Variants of a minibinder against cysteine dioxygenase

The target is cysteine dioxygenase from Planctomycetota.

Target sequence: MDTLLKNFIDRLESLPDKPSSDTLKTCLLEIDRRQLPIKEYTGFSSQGYKRNVVHVSGKCEIAVICFKKEQFTPIHDHGGSIGVTIVREGAMTEELFIKQPTGMITPTFTRKYRKGELAYINTATIHRISNTHTDDLVTINIYFPPLTLMNLYNLGNTQVEKWFADYSDFKGLIPR

Starting minibinder sequence: MSKRDRKESVAKLRKRAYDDMRSNKKEFRKSPENRKLAREFLRAFRKLEKAGYSGDDEEFRRFLILYRRLILRIKREVL

This is the structural model for those sequences.
């Protein structure tokens, strides 16, 4: 593993178990995020966005997530994890949702992020991430603790699917 | 994470673990080191599976982390 990437991981492992957004921001401002060597973790699929796991520990997970144009995630939460998304290449569209007492989700805000910007997640974040631009989107995603189980939401009904986040990664880890 | 959710996740992972081993059989056979990693992968999965059916949430998470770390090692050293 490259020394810069190892040092970045070691820095994250030194943080509290669920660090505040201010703590994460301070940590990330101390690092030239543009020079993190993630090339070997940058991979795309024509069938949808692709999650490439870099690091997993008892404390945190790092994944590079890659989107070709028009690719998007389902509407999801993070199973109680918090974290941050770094836009490494391209531009990211984030649609935010709130859960109503009825169990229906309602869109609230849409935000766009440029290269180098940070999008924070808290325990209540429900969102959809998409690449609405023509160039590839590459994100570095950090979760405290690692993702295990997420809820997937549907617009127009109260049905919630349970999804094991690592399940998609395992499909991409070993060639078929 | 509920016990039901853990069981369902492990059931889906089981099929994929054995399919992944079968599909990469040649790569795992290239060296004694790769064959050792194949054995470790299956042992780690079996521990995770046992924890999913009979363990608590913390034990399951611990074995899941070990299992995922081994996948990353295989990706680096075998693929």
């Amino acid at each position: 593993m490259d020394t810069l990437l190892k040092n970045f991981i070691d820095r994250l492992e030194s943080l509290p178990d669920k660090p505040s957004s201010d703590t994460l921001k301070t940590c990330l401002l101390e690092i030239d995020r543009r020079q993190l060597p993630i090339k070997e973790y940058t991979g795309f699929s024509s069938q949808g966005y692709k999650r490439n796991v870099v690091h997993v520990s008892g404390k945190c997970e790092i994944a590079v997530i890659c989107f070709k144009k028009e690719q998007f995630t389902p509407i999801h939460d993070h199973g109680g994890s918090i974290g941050v998304t770094i836009v490494r290449e391209g531009a990211m569209t984030e649609e935010l949702f709130i859960k109503q007492p009825t169990g229906m989700i309602t869109p609230t805000f849409t935000r766009k992020y440029r290269k180098g910007e940070l999008a924070y997640i808290n325990t209540a974040t429900i969102h959809r991430i998409s690449n609405t631009h023509t160039d590839d989107l590459v994100t570095i995603n950090i979760y405290f603790p690692p993702l295990t189980l997420m809820n997937l939401y549907n617009l127009g009904n109260t049905q919630v699917e349970k999804w094991f986040a690592d399940y998609s990664d395992f499909k991409g880890l070993i060639p078929r | 994470m509920s016990k039901r959710d853990r069981k369902e996740s492990v059931a889906k992972l089981r099929k994929r673990a054995y399919d992944d081993m079968r599909s990469n059989k040649k790569e795992f056979r290239k060296s004694p080191e790769n064959r050792k990693l194949a054995r470790e992968f299956l042992r780690a999965f079996r521990k995770l599976e046992k924890a999913g059916y009979s363990g608590d949430d913390e034990e399951f998470r611990r074995f899941l982390i070990l299992y995922r770390r081994l996948i990353l090692r295989i990706k680096r050293e075998v693929l």

Every structure and binding effect described here is computed, and none has been measured.

Round 1. The edit R69L, in the binder's third helix, ranks lower than the starting design. The arginine makes a hydrogen bond to the backbone of target V56 and rests against target S57. With leucine, the binder cannot be placed reliably, so there are no new contacts to read. A leucine side chain cannot form that hydrogen bond, which may account for the drop. The starting design remains the incumbent.

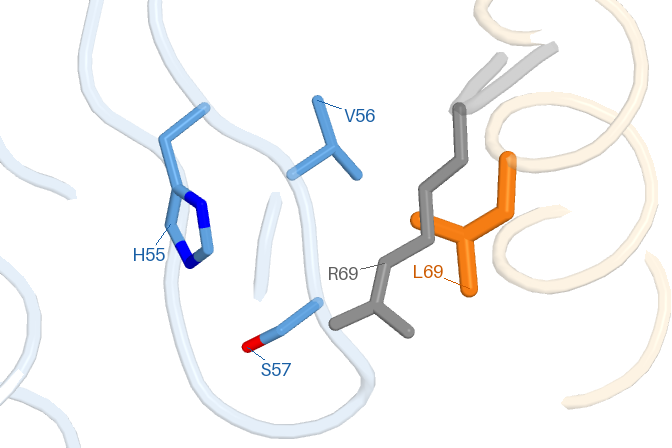
R69L beside target H55, V56 and S57, with the old side chain in gray, the new one in orange and target residues in blue. In every panel, a dashed line is a polar contact in that particular model; the text counts only contacts that most of the models share.

Round 2. With D20I, in the first helix, the design is predicted to bind far better. The aspartate only grazes target F170 and I174, whereas the isoleucine settles against I174. Both target residues are hydrophobic, so a branched hydrocarbon probably suits them better than a charge that prefers to stay in water. Contacts also appear near the binder's N-terminus: M1 and E8 meet target F164, and D5 forms a salt bridge with target K162. D20I is carried forward.

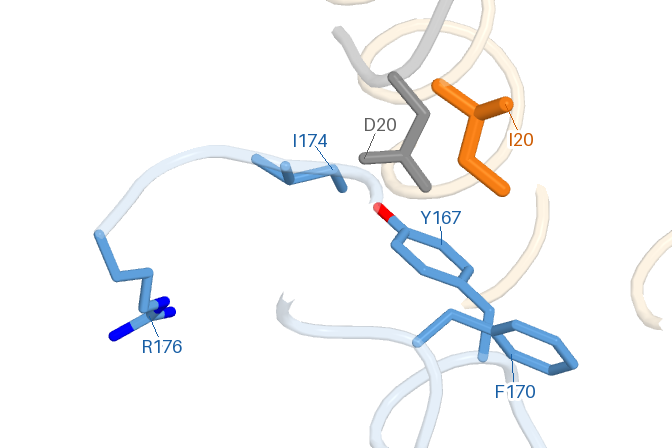
D20I with target Y167, F170, I174 and R176.

Round 3. Computed binding goes down sharply with R61E, in the third helix. The incumbent's arginine lies against target T148 and hydrogen-bonds to it, while the glutamate finds no lasting partner. The losses spread: binder D5 leaves target L149, binder I65 leaves target V56, and binder R16 loses a hydrogen bond to the backbone of target Y167. The shorter, oppositely charged side chain may unsettle the fit more widely. The edit is dropped.

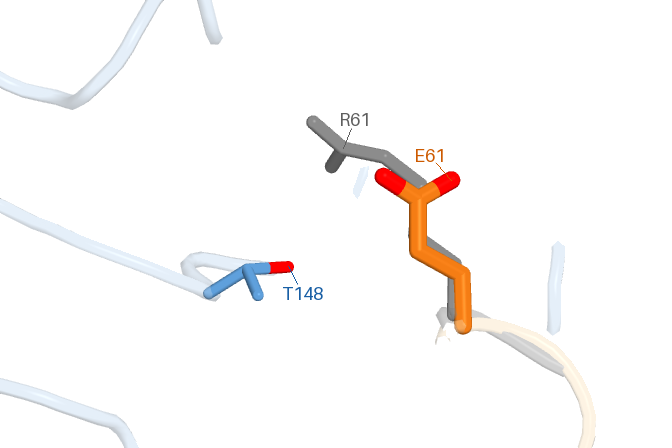
R61E next to target T148.

Round 4. I65D, one turn along the same helix, makes the modelled interaction much weaker. The isoleucine sits on target V56 and S57, and the aspartate variant yields no trustworthy pose. A likely reason is that covering a valine with a carboxylate gives up hydrophobic contact and strips water from a charge without supplying a partner. The incumbent keeps I65.

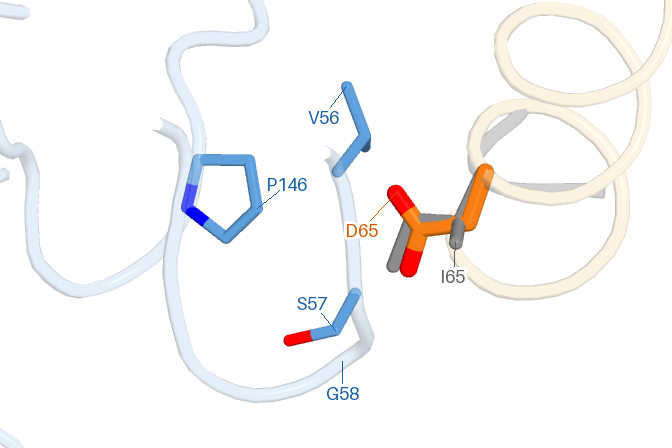
I65D, laid onto the earlier design's pose, with target V56, S57, G58 and P146.

Round 5. The pair A17T/R69Q ranks higher than the incumbent. Binder position 17, in the first helix, has no consistent contact with the target as either alanine or threonine. At position 69, glutamine gives up the arginine's packing against target V56 but keeps the hydrogen bond to its backbone. Together with round 1, this suggests that the position needs a hydrogen-bonding side chain more than a positive charge. Elsewhere, binder R16 loses its bond to the backbone of target Y167. The contacts do not explain the gain, and neither edit can be credited alone. Both join D20I in the new incumbent.

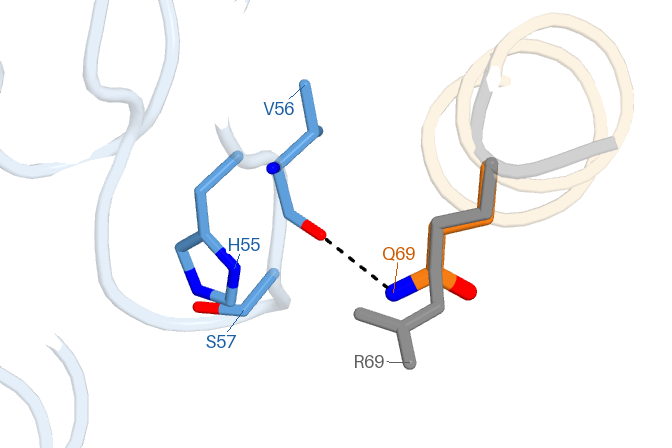
R69Q with target H55, V56 and S57.

Round 6. R68K, in the third helix, is predicted to bind worse. The arginine touches target V56 and A165, forms a salt bridge with target E61 and hydrogen-bonds to the backbone of target L147. Lysine keeps the bridge, that bond and the V56 contact, and it also reaches target D166 and the A165 backbone. However, its charge sits near the positive target R51, and the binder shifts, with M1 and E8 leaving target F164 and D5 leaving target L149. Other contacts form but apparently do not compensate. Charge alone seems insufficient here, and R68 stays.

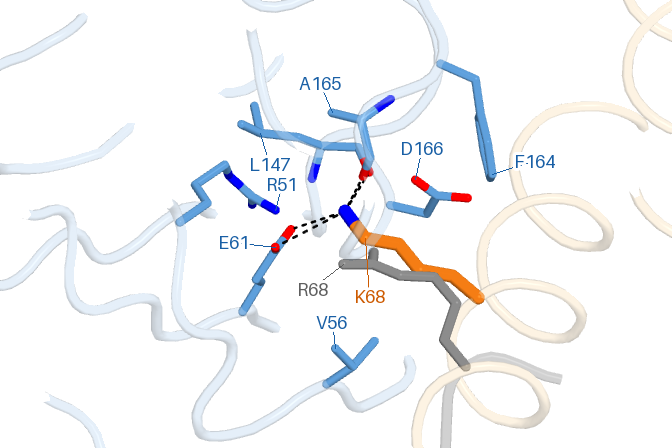
R68K among target R51, V56, E61, L147, A165 and D166.

Round 7. S23K/N24D, late in the first helix, leaves computed binding about where it was. Binder S23 leans on target P175, while the lysine instead meets target G172 and bonds to its backbone. Binder N24 hydrogen-bonds to the backbone of target L173, but the aspartate holds no regular contact. Binder D19 also parts from target I174. The gains and losses may cancel, or these contacts may simply count for little. The incumbent is unchanged.

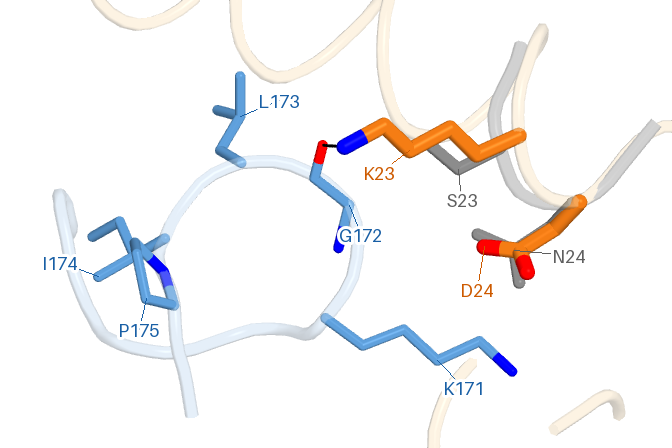
S23K/N24D along the target stretch from K171 to P175.

Round 8. The modelled interaction gets weaker with K12L/S23M, both in the first helix. At position 12, the lysine's contact with target F164 gives way to a leucine contact with target Y167. At position 23, methionine loses the serine's contact with target P175 and finds no replacement. Binder R16 picks up target D166, and binder I65 picks up target P146. Leaving F164 is one plausible cost, but the two edits cannot be separated, and neither is kept.

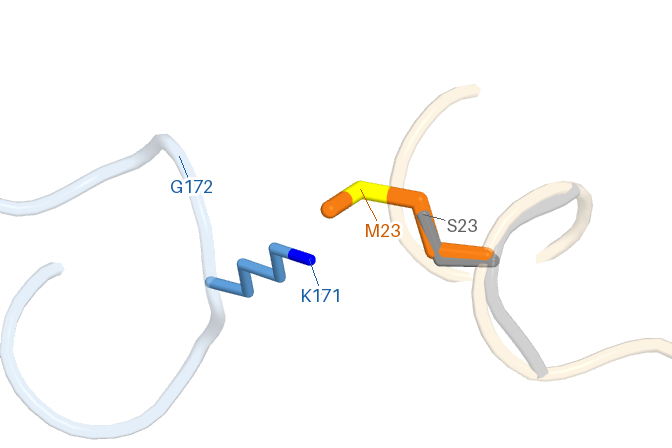
S23M near target K171 and G172, with the old binder laid onto the new pose.

Round 9. N24F/L64E ranks far lower. In the incumbent, N24 bonds to the backbone of target L173, and L64, in the third helix, rests on target T148. The variant's placement is too uncertain to show what either new side chain does. Because round 7 loses the N24 bond with little net effect, suspicion falls on the charge replacing L64, although the bulky phenylalanine could also be responsible. Both edits are discarded.

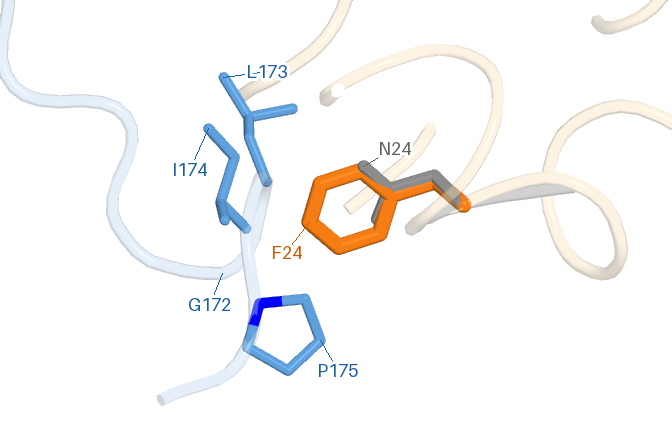
N24F, laid onto the earlier design's pose, with target G172, L173, I174 and P175.

Round 10. With N24D/L79R, the design ranks about level with the incumbent. Aspartate at 24 again loses the hydrogen bond to target L173, and binder D19 again separates from target I174. At the binder's C-terminus, L79 touches target L173, whereas the arginine makes no stable contact. Since these losses cost no clear ground, N24 and L79 both look dispensable. The incumbent stays as it is.

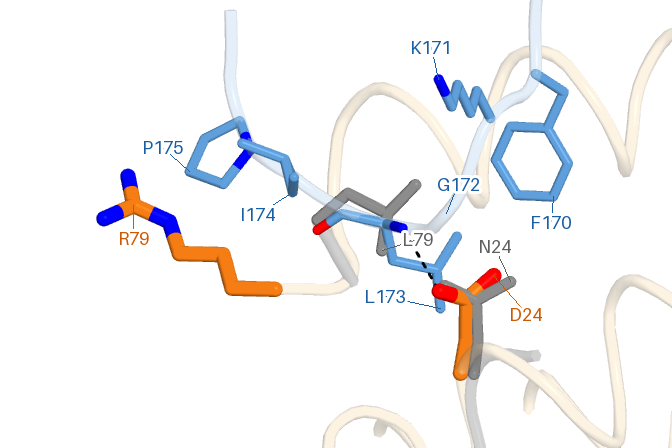
N24D/L79R with the target segment from F170 to P175.

Round 11. Computed binding goes down with R16H, in the first helix. The arginine lies against target F170, and the histidine touches both F170 and target Y167. An extra neighbour is therefore no guarantee of a better prediction. Arginine's reach or charge may matter, but the contacts do not explain the result. R16 is retained.

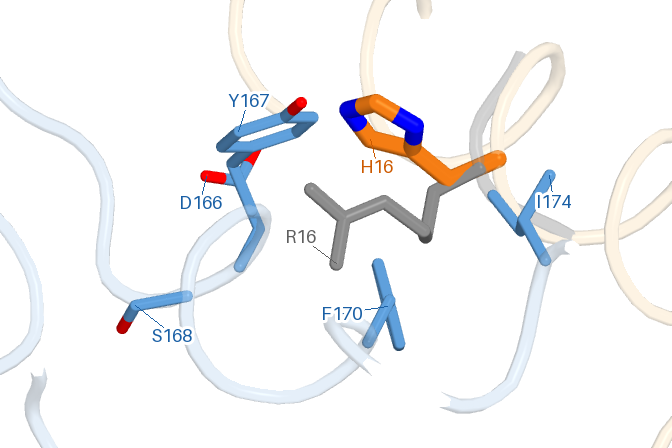
R16H with target D166, Y167, S168, F170 and I174.

Round 12. The R68I variant is predicted to bind far worse. Isoleucine still contacts target V56 and also meets target Y167, but it can form neither the salt bridge with target E61 nor the hydrogen bond to the L147 backbone. Binder L72 also loses target H55, while binder R16 and I65 gain target S168 and P146, respectively. The penalty is larger than with lysine, which keeps both polar links, so those links probably supply much of the arginine's value. The edit is set aside.

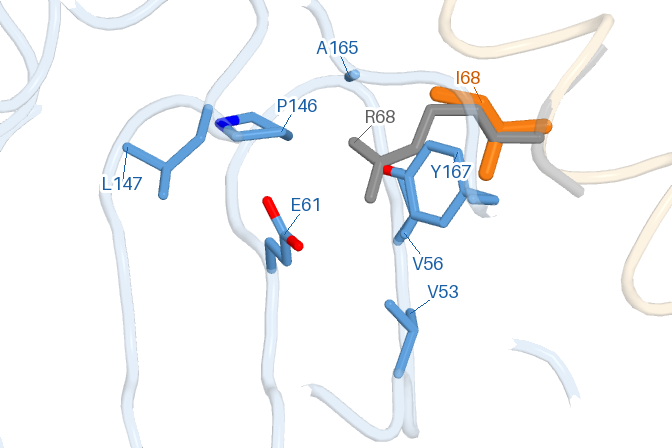
R68I among target V56, E61, L147, A165 and Y167.

Round 13. D5E/K12I, in the first helix, makes the modelled interaction far weaker. Binder D5 sits against target L149 and K162 and forms a salt bridge with the latter. Glutamate has the same charge and an extra methylene, yet only brushes K162. Isoleucine at 12 loses the lysine's contact with target F164. The pose moves, taking binder M1 and E8 off F164 as binder L13 comes onto it. Both replacements tried for K12 lose F164 and rank lower, but each comes with a second edit, so the blame remains uncertain. The incumbent stands.

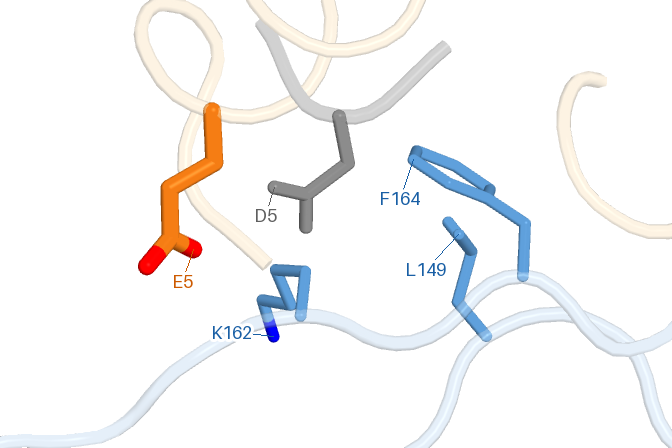
D5E beside target L149, K162 and F164.

Round 14. For F60G/L72I, both in the third helix, computed binding goes down steeply. Binder L72 covers target V53, H55 and V56, and isoleucine keeps the two valines but trades H55 for target Y167. Position 60 has no persistent target contact in either the incumbent or the variant. The binder shifts, and its M1 and D5 come away from target L149. Glycine may destabilize the helix, or isoleucine's branching near the backbone may fit the target strand poorly. This pair cannot distinguish the two possibilities, and neither edit is adopted.

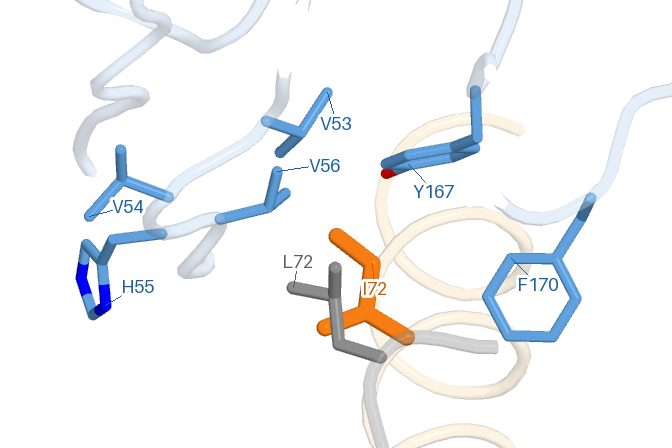
L72I with target V53, H55, V56, Y167 and F170.

Round 15. R61Q/R68V ranks far below the incumbent. In this incumbent, binder R61 no longer holds a regular target contact, and glutamine there gains a hydrogen bond to target T148. Valine at 68 behaves like the isoleucine of round 12, touching target V56 and Y167 while losing the links to target E61 and L147. That resemblance makes R68V the likelier cause, although R61Q is not tested alone. Neither edit is carried forward.

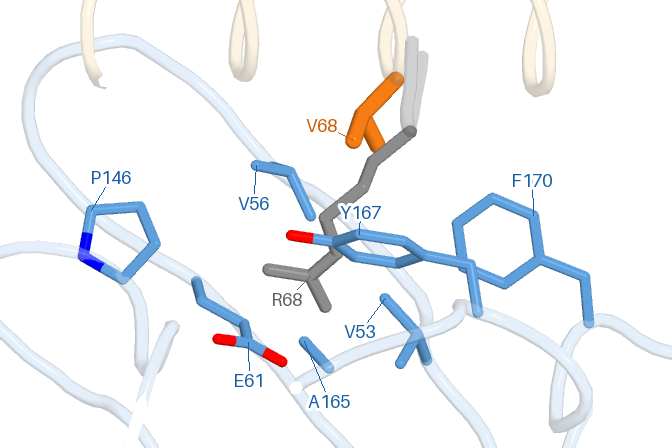
R68V among target V56, E61, A165 and Y167.

The best design overall is the incumbent from round 5. It carries A17T/D20I/R69Q and is predicted to bind far better than the starting design, with a confidently modelled interface.

Final sequence: MSKRDRKESVAKLRKRTYDIMRSNKKEFRKSPENRKLAREFLRAFRKLEKAGYSGDDEEFRRFLILYRQLILRIKREVL

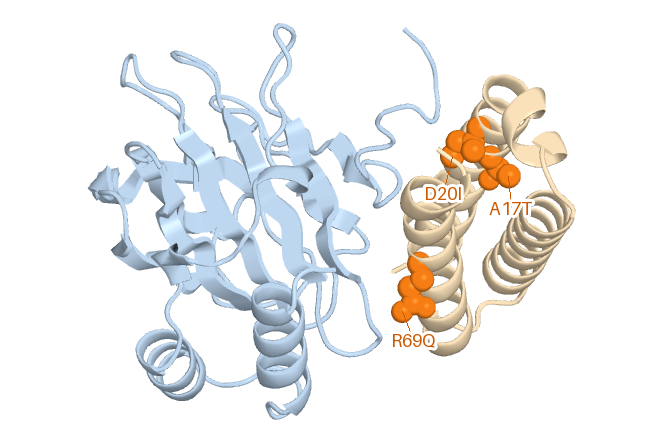
The whole final complex, with the target in pale blue, the binder in pale orange and the side chains that differ from the start as orange spheres.

The predictions favor a binder that meets this target with two helices, combining hydrophobic contact with a few well-placed polar links. On the binder's third helix, they favor arginine at 68, reaching target E61 and the L147 backbone. Lysine is a poorer substitute, and a branched hydrocarbon is much poorer. Around it, they favor hydrophobic I65 over target V56 and a side chain at 69, such as glutamine, that can hydrogen-bond to the V56 backbone. Binder L64 against target T148 and binder L72 across target V53, H55 and V56 also look worth keeping, though that evidence comes from paired edits.

On the first helix, the clearest preference is for isoleucine over aspartate at 20, beside target L173 and I174. Arginine is preferred to histidine at 16, against target F170. More tentatively, the predictions favor binder D5 paired with target K162 and binder K12 lying on target F164. Binder positions 24 and 79 appear to tolerate at least some change. The things to avoid are acidic side chains at binder positions 20, 61 and 65, and probably 64, along with a purely hydrophobic residue at 68 or 69 and possibly a glycine within the third helix.